Fitting a minibinder to a greasy, acid-edged surface on YmgD

A surface that mixes oily and charged side chains asks two things of a binder. Its hydrophobic patches need covering, while the polar groups beside them need either a partner or continued access to water. The site considered here, on the YmgD protein from Roseobacteraceae, posed that problem with helices bearing methionines, leucine and aspartates, flanked by loops rich in polar residues.

The target sequence was: MHNIIKIAAVAAVALTASSASAQMDAEMSRILDAAMPYMHHSCESVLANYGEDENQVAEIVRLMVAVSLFNREYNIEAMFPDETERATLKDKFTAALEEKCEADPNTLLAGAVDAAVEDAVH

The starting design, a minibinder of 69 residues, was: ESNMEMFRRLMRAAERALKRAVEIARERGIEPSEDIIERMLKRLIIIAFTGGRAPTEEEIEAVYRAVVQ

The predicted pose of the binder on its target:
């Protein structure tokens, strides 16, 4: 019984030592795993496949935003602490995404979202 | 170019970038584990798809440093 506890403690220490770096990559891995089924979609094809379900399209866009924010290491709440600023940011993002998808409906949604995030924050 | 052609092209670009990252590790005396390779690949996939192009040498080095170092 006591030997099992010591073995568990050693295993926990090993997992802890590797998990500090892995925590960042684990969060990114979860987001990418959730987004991966949609990564082949363009602006046009996501609407063709999911356009009848507004909640699904919104969730797909949120996943692509999460991918963009993780890759860029942006923390929106820290960058825009004022609620009015965040409301403006949402409007700018929506307008930018619509503009990019209208300009090239065949562009990959992940890329259009990433460009729209960059436009919105600057 | 169709969605699937673009997807395949960017996936191949991410995989080539991973091979380069593994080469960098081996040049520095490190044999990356399966877990390290997977973590580098996922970061390189994100970079390729958000940028719409192959990861640059600078981006590959940054991924190596973030995951291995």
């Amino acid at each position: 019984m006591h030997n099992i506890i010591k073995i568990a403690a050693v295993a926990a220490v090993a997992l802890t030592a590797s998990s500090a770096s892995a925590q960042m990559d684990a969060e990114m891995s979860r987001i990418l795993d959730a987004a991966m089924p949609y990564m082949h979609h363009s602006c046009e094809s996501v609407l063709a496949n999911y356009g009848e379900d507004e909640n699904q399209v919104a969730e797909i866009v949120r996943l692509m935003v999460a991918v963009s924010l993780f890759n860029r290491e942006y923390n929106i709440e820290a960058m825009f602490p004022d609620e009015t600023e965040r409301a403006t940011l949402k409007d700018k993002f929506t307008a930018a995404l619509e503009e990019k998808c209208e300009a090239d409906p065949n562009t990959l949604l992940a890329g259009a979202v990433d460009a729209a995030v960059e436009d919105a924050v600057h | 170019e169709s969605n699937m052609e673009m997807f395949r092209r960017l996936m191949r670009a991410a995989e080539r970038a991973l091979k380069r990252a593994v080469e960098i590790a081996r040049e520095r005396g490190i044999e990356p584990s399966e877990d390290i390779i997977e973590r580098m690949l996922k970061r390189l996939i994100i970079i390729a798809f958000t940028g719409g192009r192959a990861p640059t040498e600078e981006e590959i080095e940054a991924v190596y440093r973030a995951v291995v170092q």

Every structure and outcome below came from computational prediction, and nothing was measured for binding.

At the start, the binder's first helix lay against the target's His40, Ser45 and Leu108. Its second helix offered basic side chains to the target's Asp25 and Asp33, and hydrophobic ones to a patch including Met28, Leu32 and Met39. Each new design made one mutation to the incumbent, the best design up to that point, and was compared with it.

Changing methionine 6 to arginine, in the binder's first helix, was predicted to be strongly advantageous. The methionine had rested against the target's Leu108. Arginine kept that contact and added a hydrogen bond to the backbone of the target's Asn106. Its hydrocarbon stem and polar tip plausibly suited a loop where a leucine sits close to available backbone groups. This design became the incumbent.

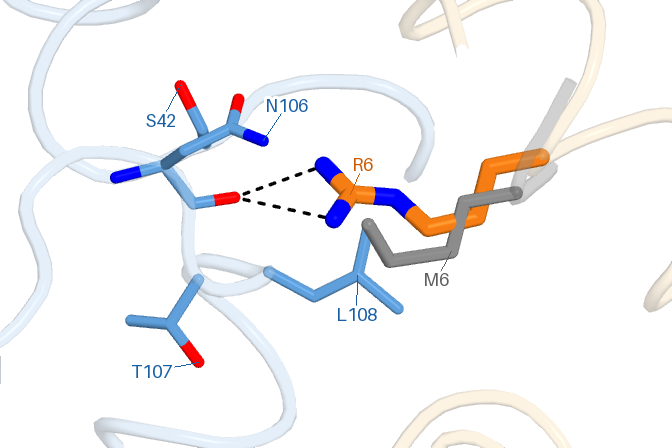
Methionine 6 to arginine near the target's Asn106 and Leu108, with the old side chain in gray, the new one in orange and target residues in blue. Throughout, dashed lines are the polar contacts of just the one model drawn; some don't hold up in repeat predictions, and the text doesn't count them.

Methionine 4 to serine, on the same helix, was predicted to be very damaging. Met4 had leaned on the target's His40, whereas serine made no lasting contact with the target. The binder's neighboring Asn3 also lost a hydrogen bond to the His40 backbone. Serine was probably too short to reach the histidine, leaving this end of the helix less well seated. Met4 stayed.

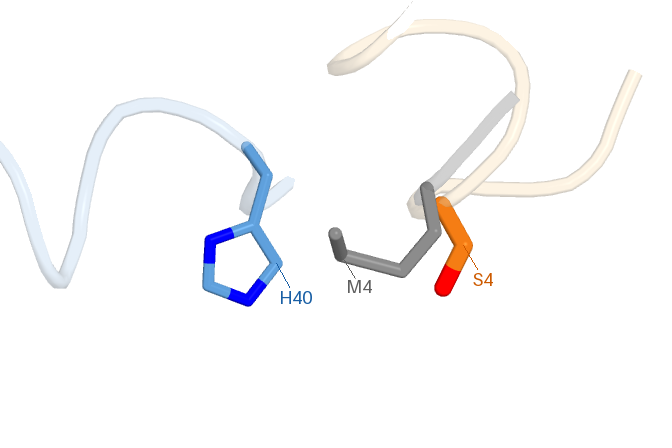
Methionine 4 to serine, shown with the target's His40.

In the second helix, lysine 42 to phenylalanine was predicted to be severely damaging. The lysine had lain along the target's Met28, Ser29 and Leu32, hydrogen bonding to Ser29 and forming a salt bridge with Asp33. With phenylalanine, the binder could not be placed reliably, so there were no new contacts to interpret. An aromatic ring can supply neither of those polar interactions, which may account for the result.

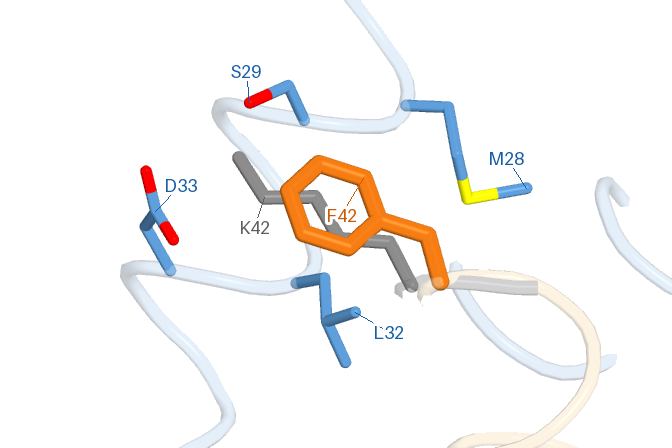
Lysine 42 to phenylalanine beside the target's Met28, Ser29, Leu32 and Asp33.

Asparagine 3 to glutamine, near the start of the first helix, was predicted to be highly damaging. Asn3 had hydrogen bonded to the target's Ser45 and to the backbone of His40. Glutamine retained only the Ser45 bond, while the binder's Ile45 picked up a contact with the target's Met36. The two side chains end in the same amide, so the extra methylene may have been a poor fit against this loop. The incumbent kept its asparagine.

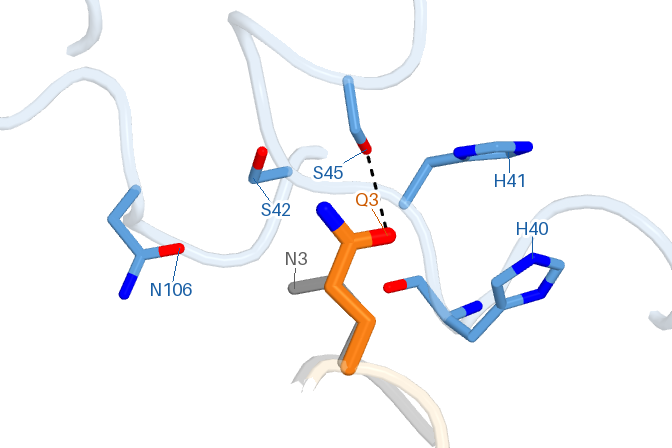
Asparagine 3 to glutamine near the target's His40, Ser42 and Ser45.

A large damaging effect was predicted for threonine 50 to arginine, toward the end of the second helix. Thr50 had sat against the target's Asp114. A positive charge near an aspartate looks attractive on paper, but the mutant gave no dependable model of the complex. Perhaps a space that held a compact threonine had no room for so long a side chain.

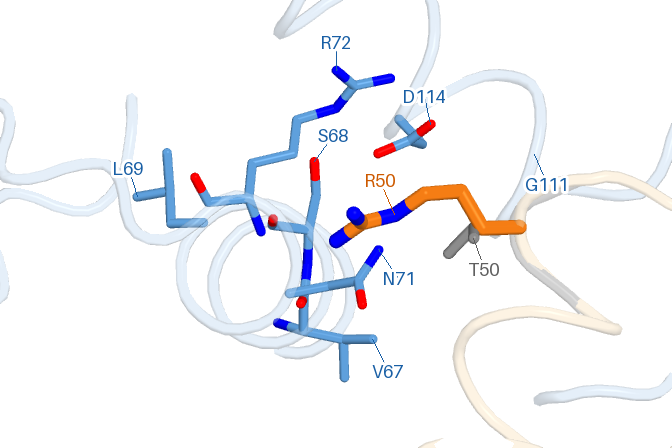
Threonine 50 to arginine, laid onto the earlier design's pose, with the target's Val67, Asn71, Gly111 and Asp114.

Back on the first helix, arginine 6 to leucine was predicted to be very damaging. Arginine had both touched the target's Leu108 and bonded to the Asn106 backbone, and with leucine the binder's position became uncertain. Leucine has no side-chain hydrogen bond donor. The original methionine had none either, yet gave a defined complex, so leucine's shorter, branched shape may also have counted against it.

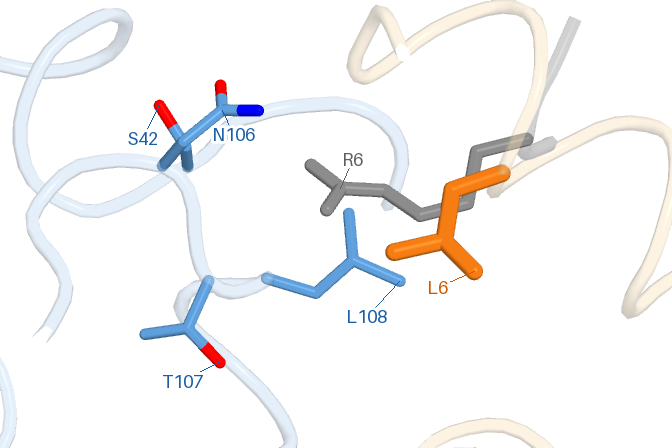
Arginine 6 to leucine near the target's Asn106, Thr107 and Leu108.

Asparagine 3 to aspartate was predicted to be advantageous. Aspartate preserved the hydrogen bond to the target's Ser45 and rested against His40, where asparagine had bonded to the backbone. Since glutamine had also given up that backbone bond, its loss alone could not explain both outcomes. A likelier reading is that this position preferred a short side chain, and that a carboxylate was a good acceptor for the serine hydroxyl. Negative charge also tends to stabilize the first turn of a helix. The new incumbent carried Asp3 and Arg6.

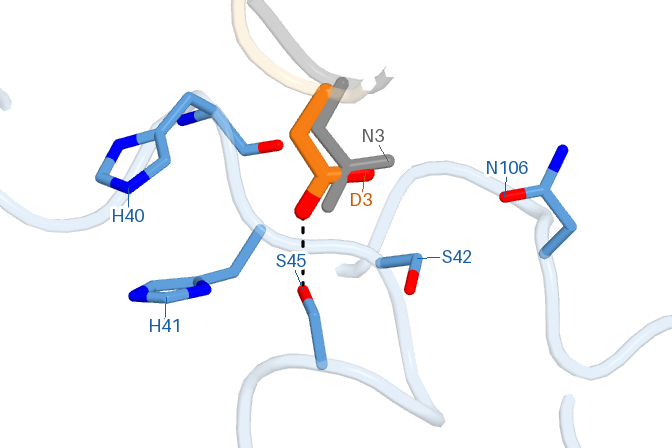
Asparagine 3 to aspartate beside the target's His40, Ser42 and Ser45.

In the loop after the second helix, glycine 52 to histidine was predicted to be strongly damaging. Glycine had only grazed the target's Leu108, while histidine pressed against both Leu108 and Gly111. The added contact therefore did not explain the result. Glycine can adopt backbone angles that strain other residues, and the loop may have needed that freedom, or the ring may have crowded the interface. Gly52 was retained.

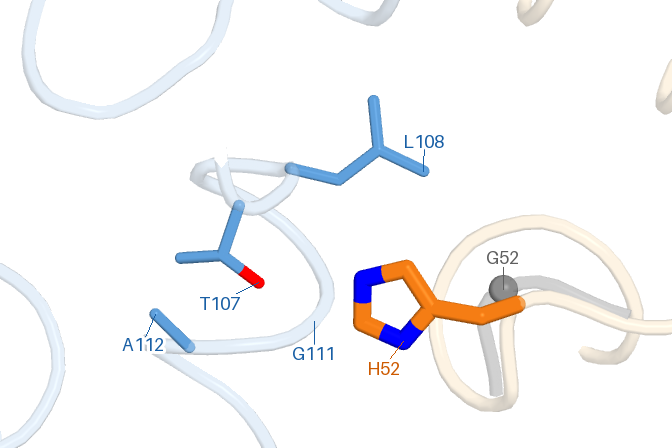
Glycine 52 to histidine near the target's Leu108 and Gly111.

Lysine 42 to histidine was predicted to be damaging, though the drop was more moderate than with phenylalanine. Histidine still touched the target's Ser29 and Leu32, but the Met28 contact, the Ser29 hydrogen bond and the Asp33 salt bridge all disappeared. Being shorter and usually neutral, it was a poor substitute for lysine. Together, the two ring substitutions suggested that this position needed flexible reach and a positive tip.

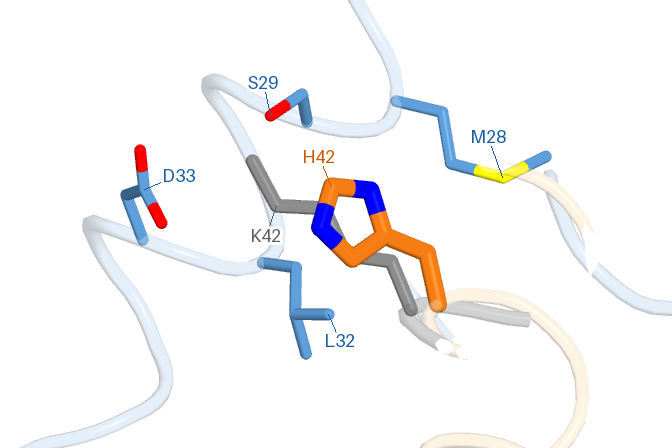
Lysine 42 to histidine with the target's Met28, Ser29, Leu32 and Asp33.

One residue along, arginine 43 to lysine was predicted to be highly damaging. Arg43 had formed a salt bridge with the target's Asp25 and lain against Phe70. Lysine merely brushed Asp25 and Met28, and the binder's Ile45 lost its contact with the target's Leu32. Keeping the charge was evidently not enough. Arginine's longer reach and flat guanidinium group probably let it engage an acid and an aromatic ring together.

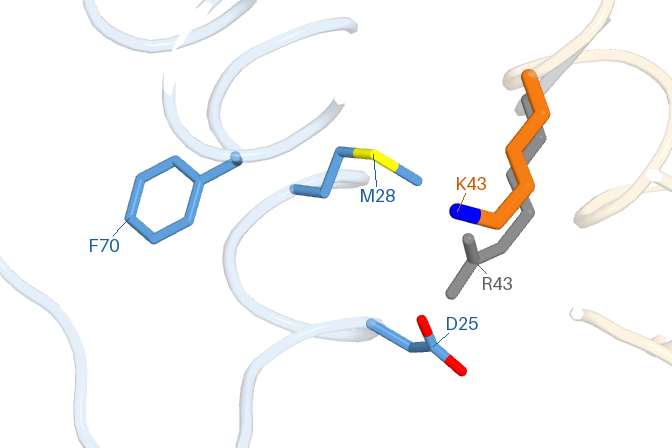
Arginine 43 to lysine near the target's Asp25, Met28 and Phe70.

Threonine 50 to lysine was predicted to be severely damaging. In place of a complex with threonine resting on the target's Asp114, the prediction offered no trustworthy arrangement. Lysine is slimmer than arginine, yet it too fared badly. Long, positive side chains seemed unsuited to this spot, although these designs could not separate the effect of size from that of charge.

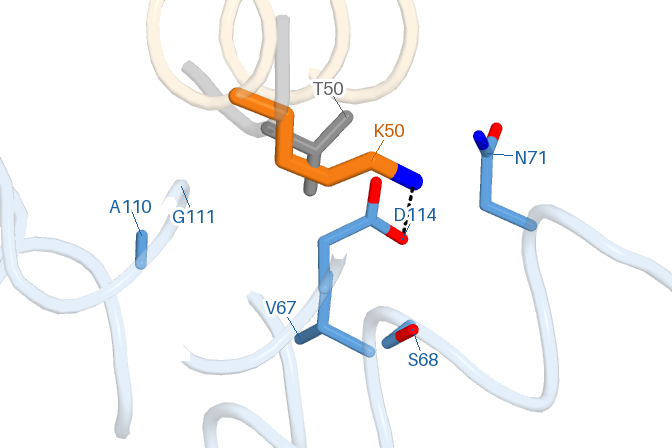
Threonine 50 to lysine among the target's Val67, Asn71, Gly111 and Asp114.

For phenylalanine 7 to methionine, in the first helix, the predicted effect was very damaging. The ring had spanned the target's Met36, Met39 and His40, and methionine reached only His40. The binder's Met4 also lost its hold on His40, and a new contact between the binder's Ile45 and the target's Met36 did not make up the difference. A broad, rigid ring seems to have covered this patch better than a narrow, flexible chain could.

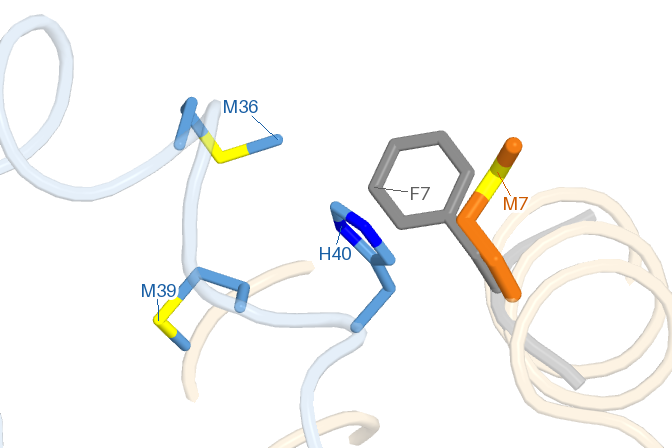
Phenylalanine 7 to methionine beside the target's Met36, Met39 and His40.

Arginine 8 to glutamate, also in the first helix, was predicted to be advantageous. Neither residue made a persistent contact with the target, so the interface offered no direct explanation. This helix was rich in arginines, and swapping one for an acid may have eased repulsion within the binder. Glu8 joined Asp3 and Arg6 in the incumbent.

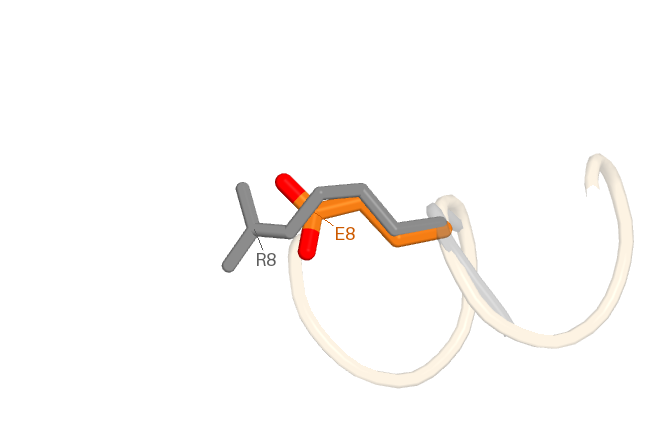
Arginine 8 to glutamate, with no target residue close enough to be drawn.

Isoleucine 30 to valine, in the loop between the first two helices, was predicted to be tolerated, with essentially no change. Neither side chain engaged the target in a sustained way. Trimming a methyl group from a branched hydrophobic residue outside the interface presumably disturbed little. With nothing gained, Ile30 remained.

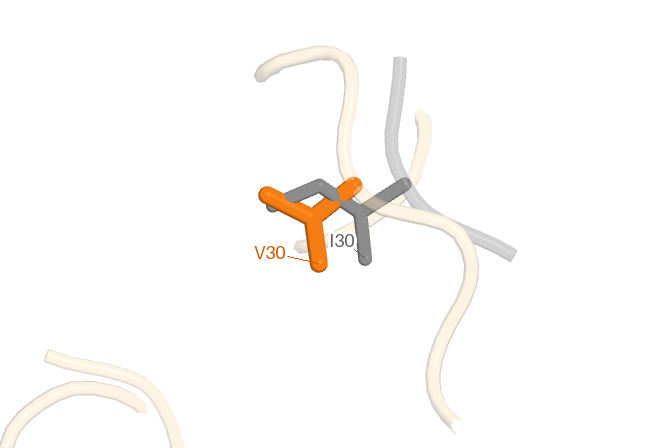
Isoleucine 30 to valine, with no target residue near enough to show.

Arginine 6 to phenylalanine was predicted to be strongly damaging. The binder no longer settled into a credible position, whereas arginine had held the target's Leu108 and the Asn106 backbone. Methionine, leucine and phenylalanine had now all fallen well short of arginine here. That pattern suggested that covering the target's leucine was only part of the job, and that a long side chain with a hydrogen bond donor did the rest.

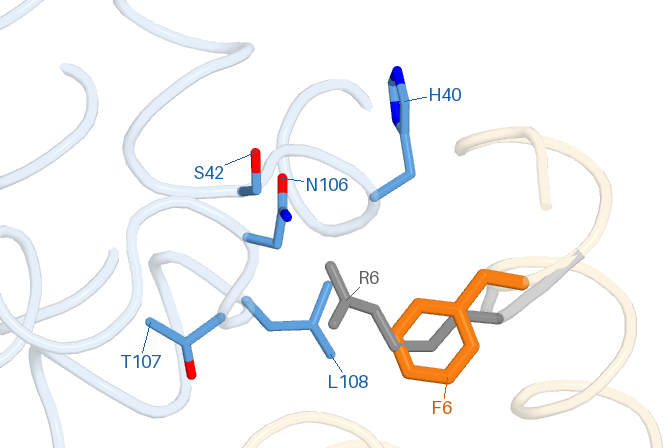
Arginine 6 to phenylalanine near the target's His40, Asn106 and Leu108.

In the second helix, phenylalanine 49 to valine was predicted to be damaging. Phe49 had bridged the target's Met39 and Leu108. Valine kept only Met39, and the binder's Ile45 again slipped from the target's Leu32. The smaller residue was hydrophobic but probably lacked the span to join both parts of the surface, and Phe49 was kept.

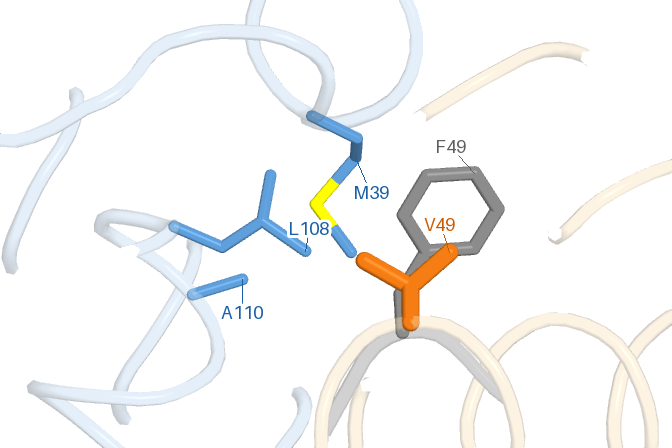
Phenylalanine 49 to valine with the target's Met39, Leu108 and Ala110.

The best design overall combined asparagine 3 to aspartate, methionine 6 to arginine and arginine 8 to glutamate, all in the first helix. It was predicted to be far better than the starting design, and its interface was modelled with confidence.

Its sequence was: ESDMERFERLMRAAERALKRAVEIARERGIEPSEDIIERMLKRLIIIAFTGGRAPTEEEIEAVYRAVVQ

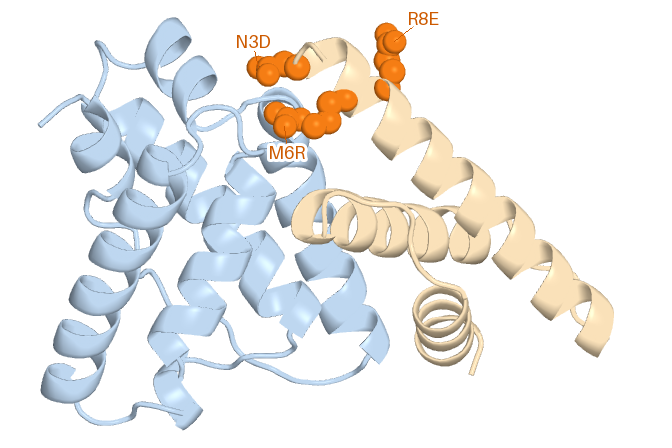
The whole final complex, with the target in pale blue, the binder in pale orange and the side chains that differ from the start as orange spheres.

On the binder's first helix, the predictions favored a short acid at position 3 for the target's Ser45 and His40, methionine at 4 against His40, and arginine at 6 to reach both Leu108 and the Asn106 backbone. They preferred phenylalanine at 7 over the target's Met36, Met39 and His40, and glutamate to arginine at 8, outside the interface.

On the second helix, they favored lysine at 42 for the target's Ser29 and Asp33, arginine at 43 for Asp25 and Phe70, phenylalanine at 49 across Met39 and Leu108, and a compact threonine at 50, with glycine in the following loop at 52. The binder's Arg39 also paired with the target's Asp25, its Ile45 covered Leu32, and its Ile46 lay among Met28, Leu32, Val67 and Asn71, though none of these was mutated.

The changes to avoid, by these predictions, were purely hydrophobic side chains at 6, rings at 42, long basic residues at 50, added bulk at 3 or 52, and smaller or slimmer residues at 4, 7, 43 and 49. In the models, this target favored aromatic rings over its methionine patch and, where oily and polar groups met, long basic side chains that could serve both at once.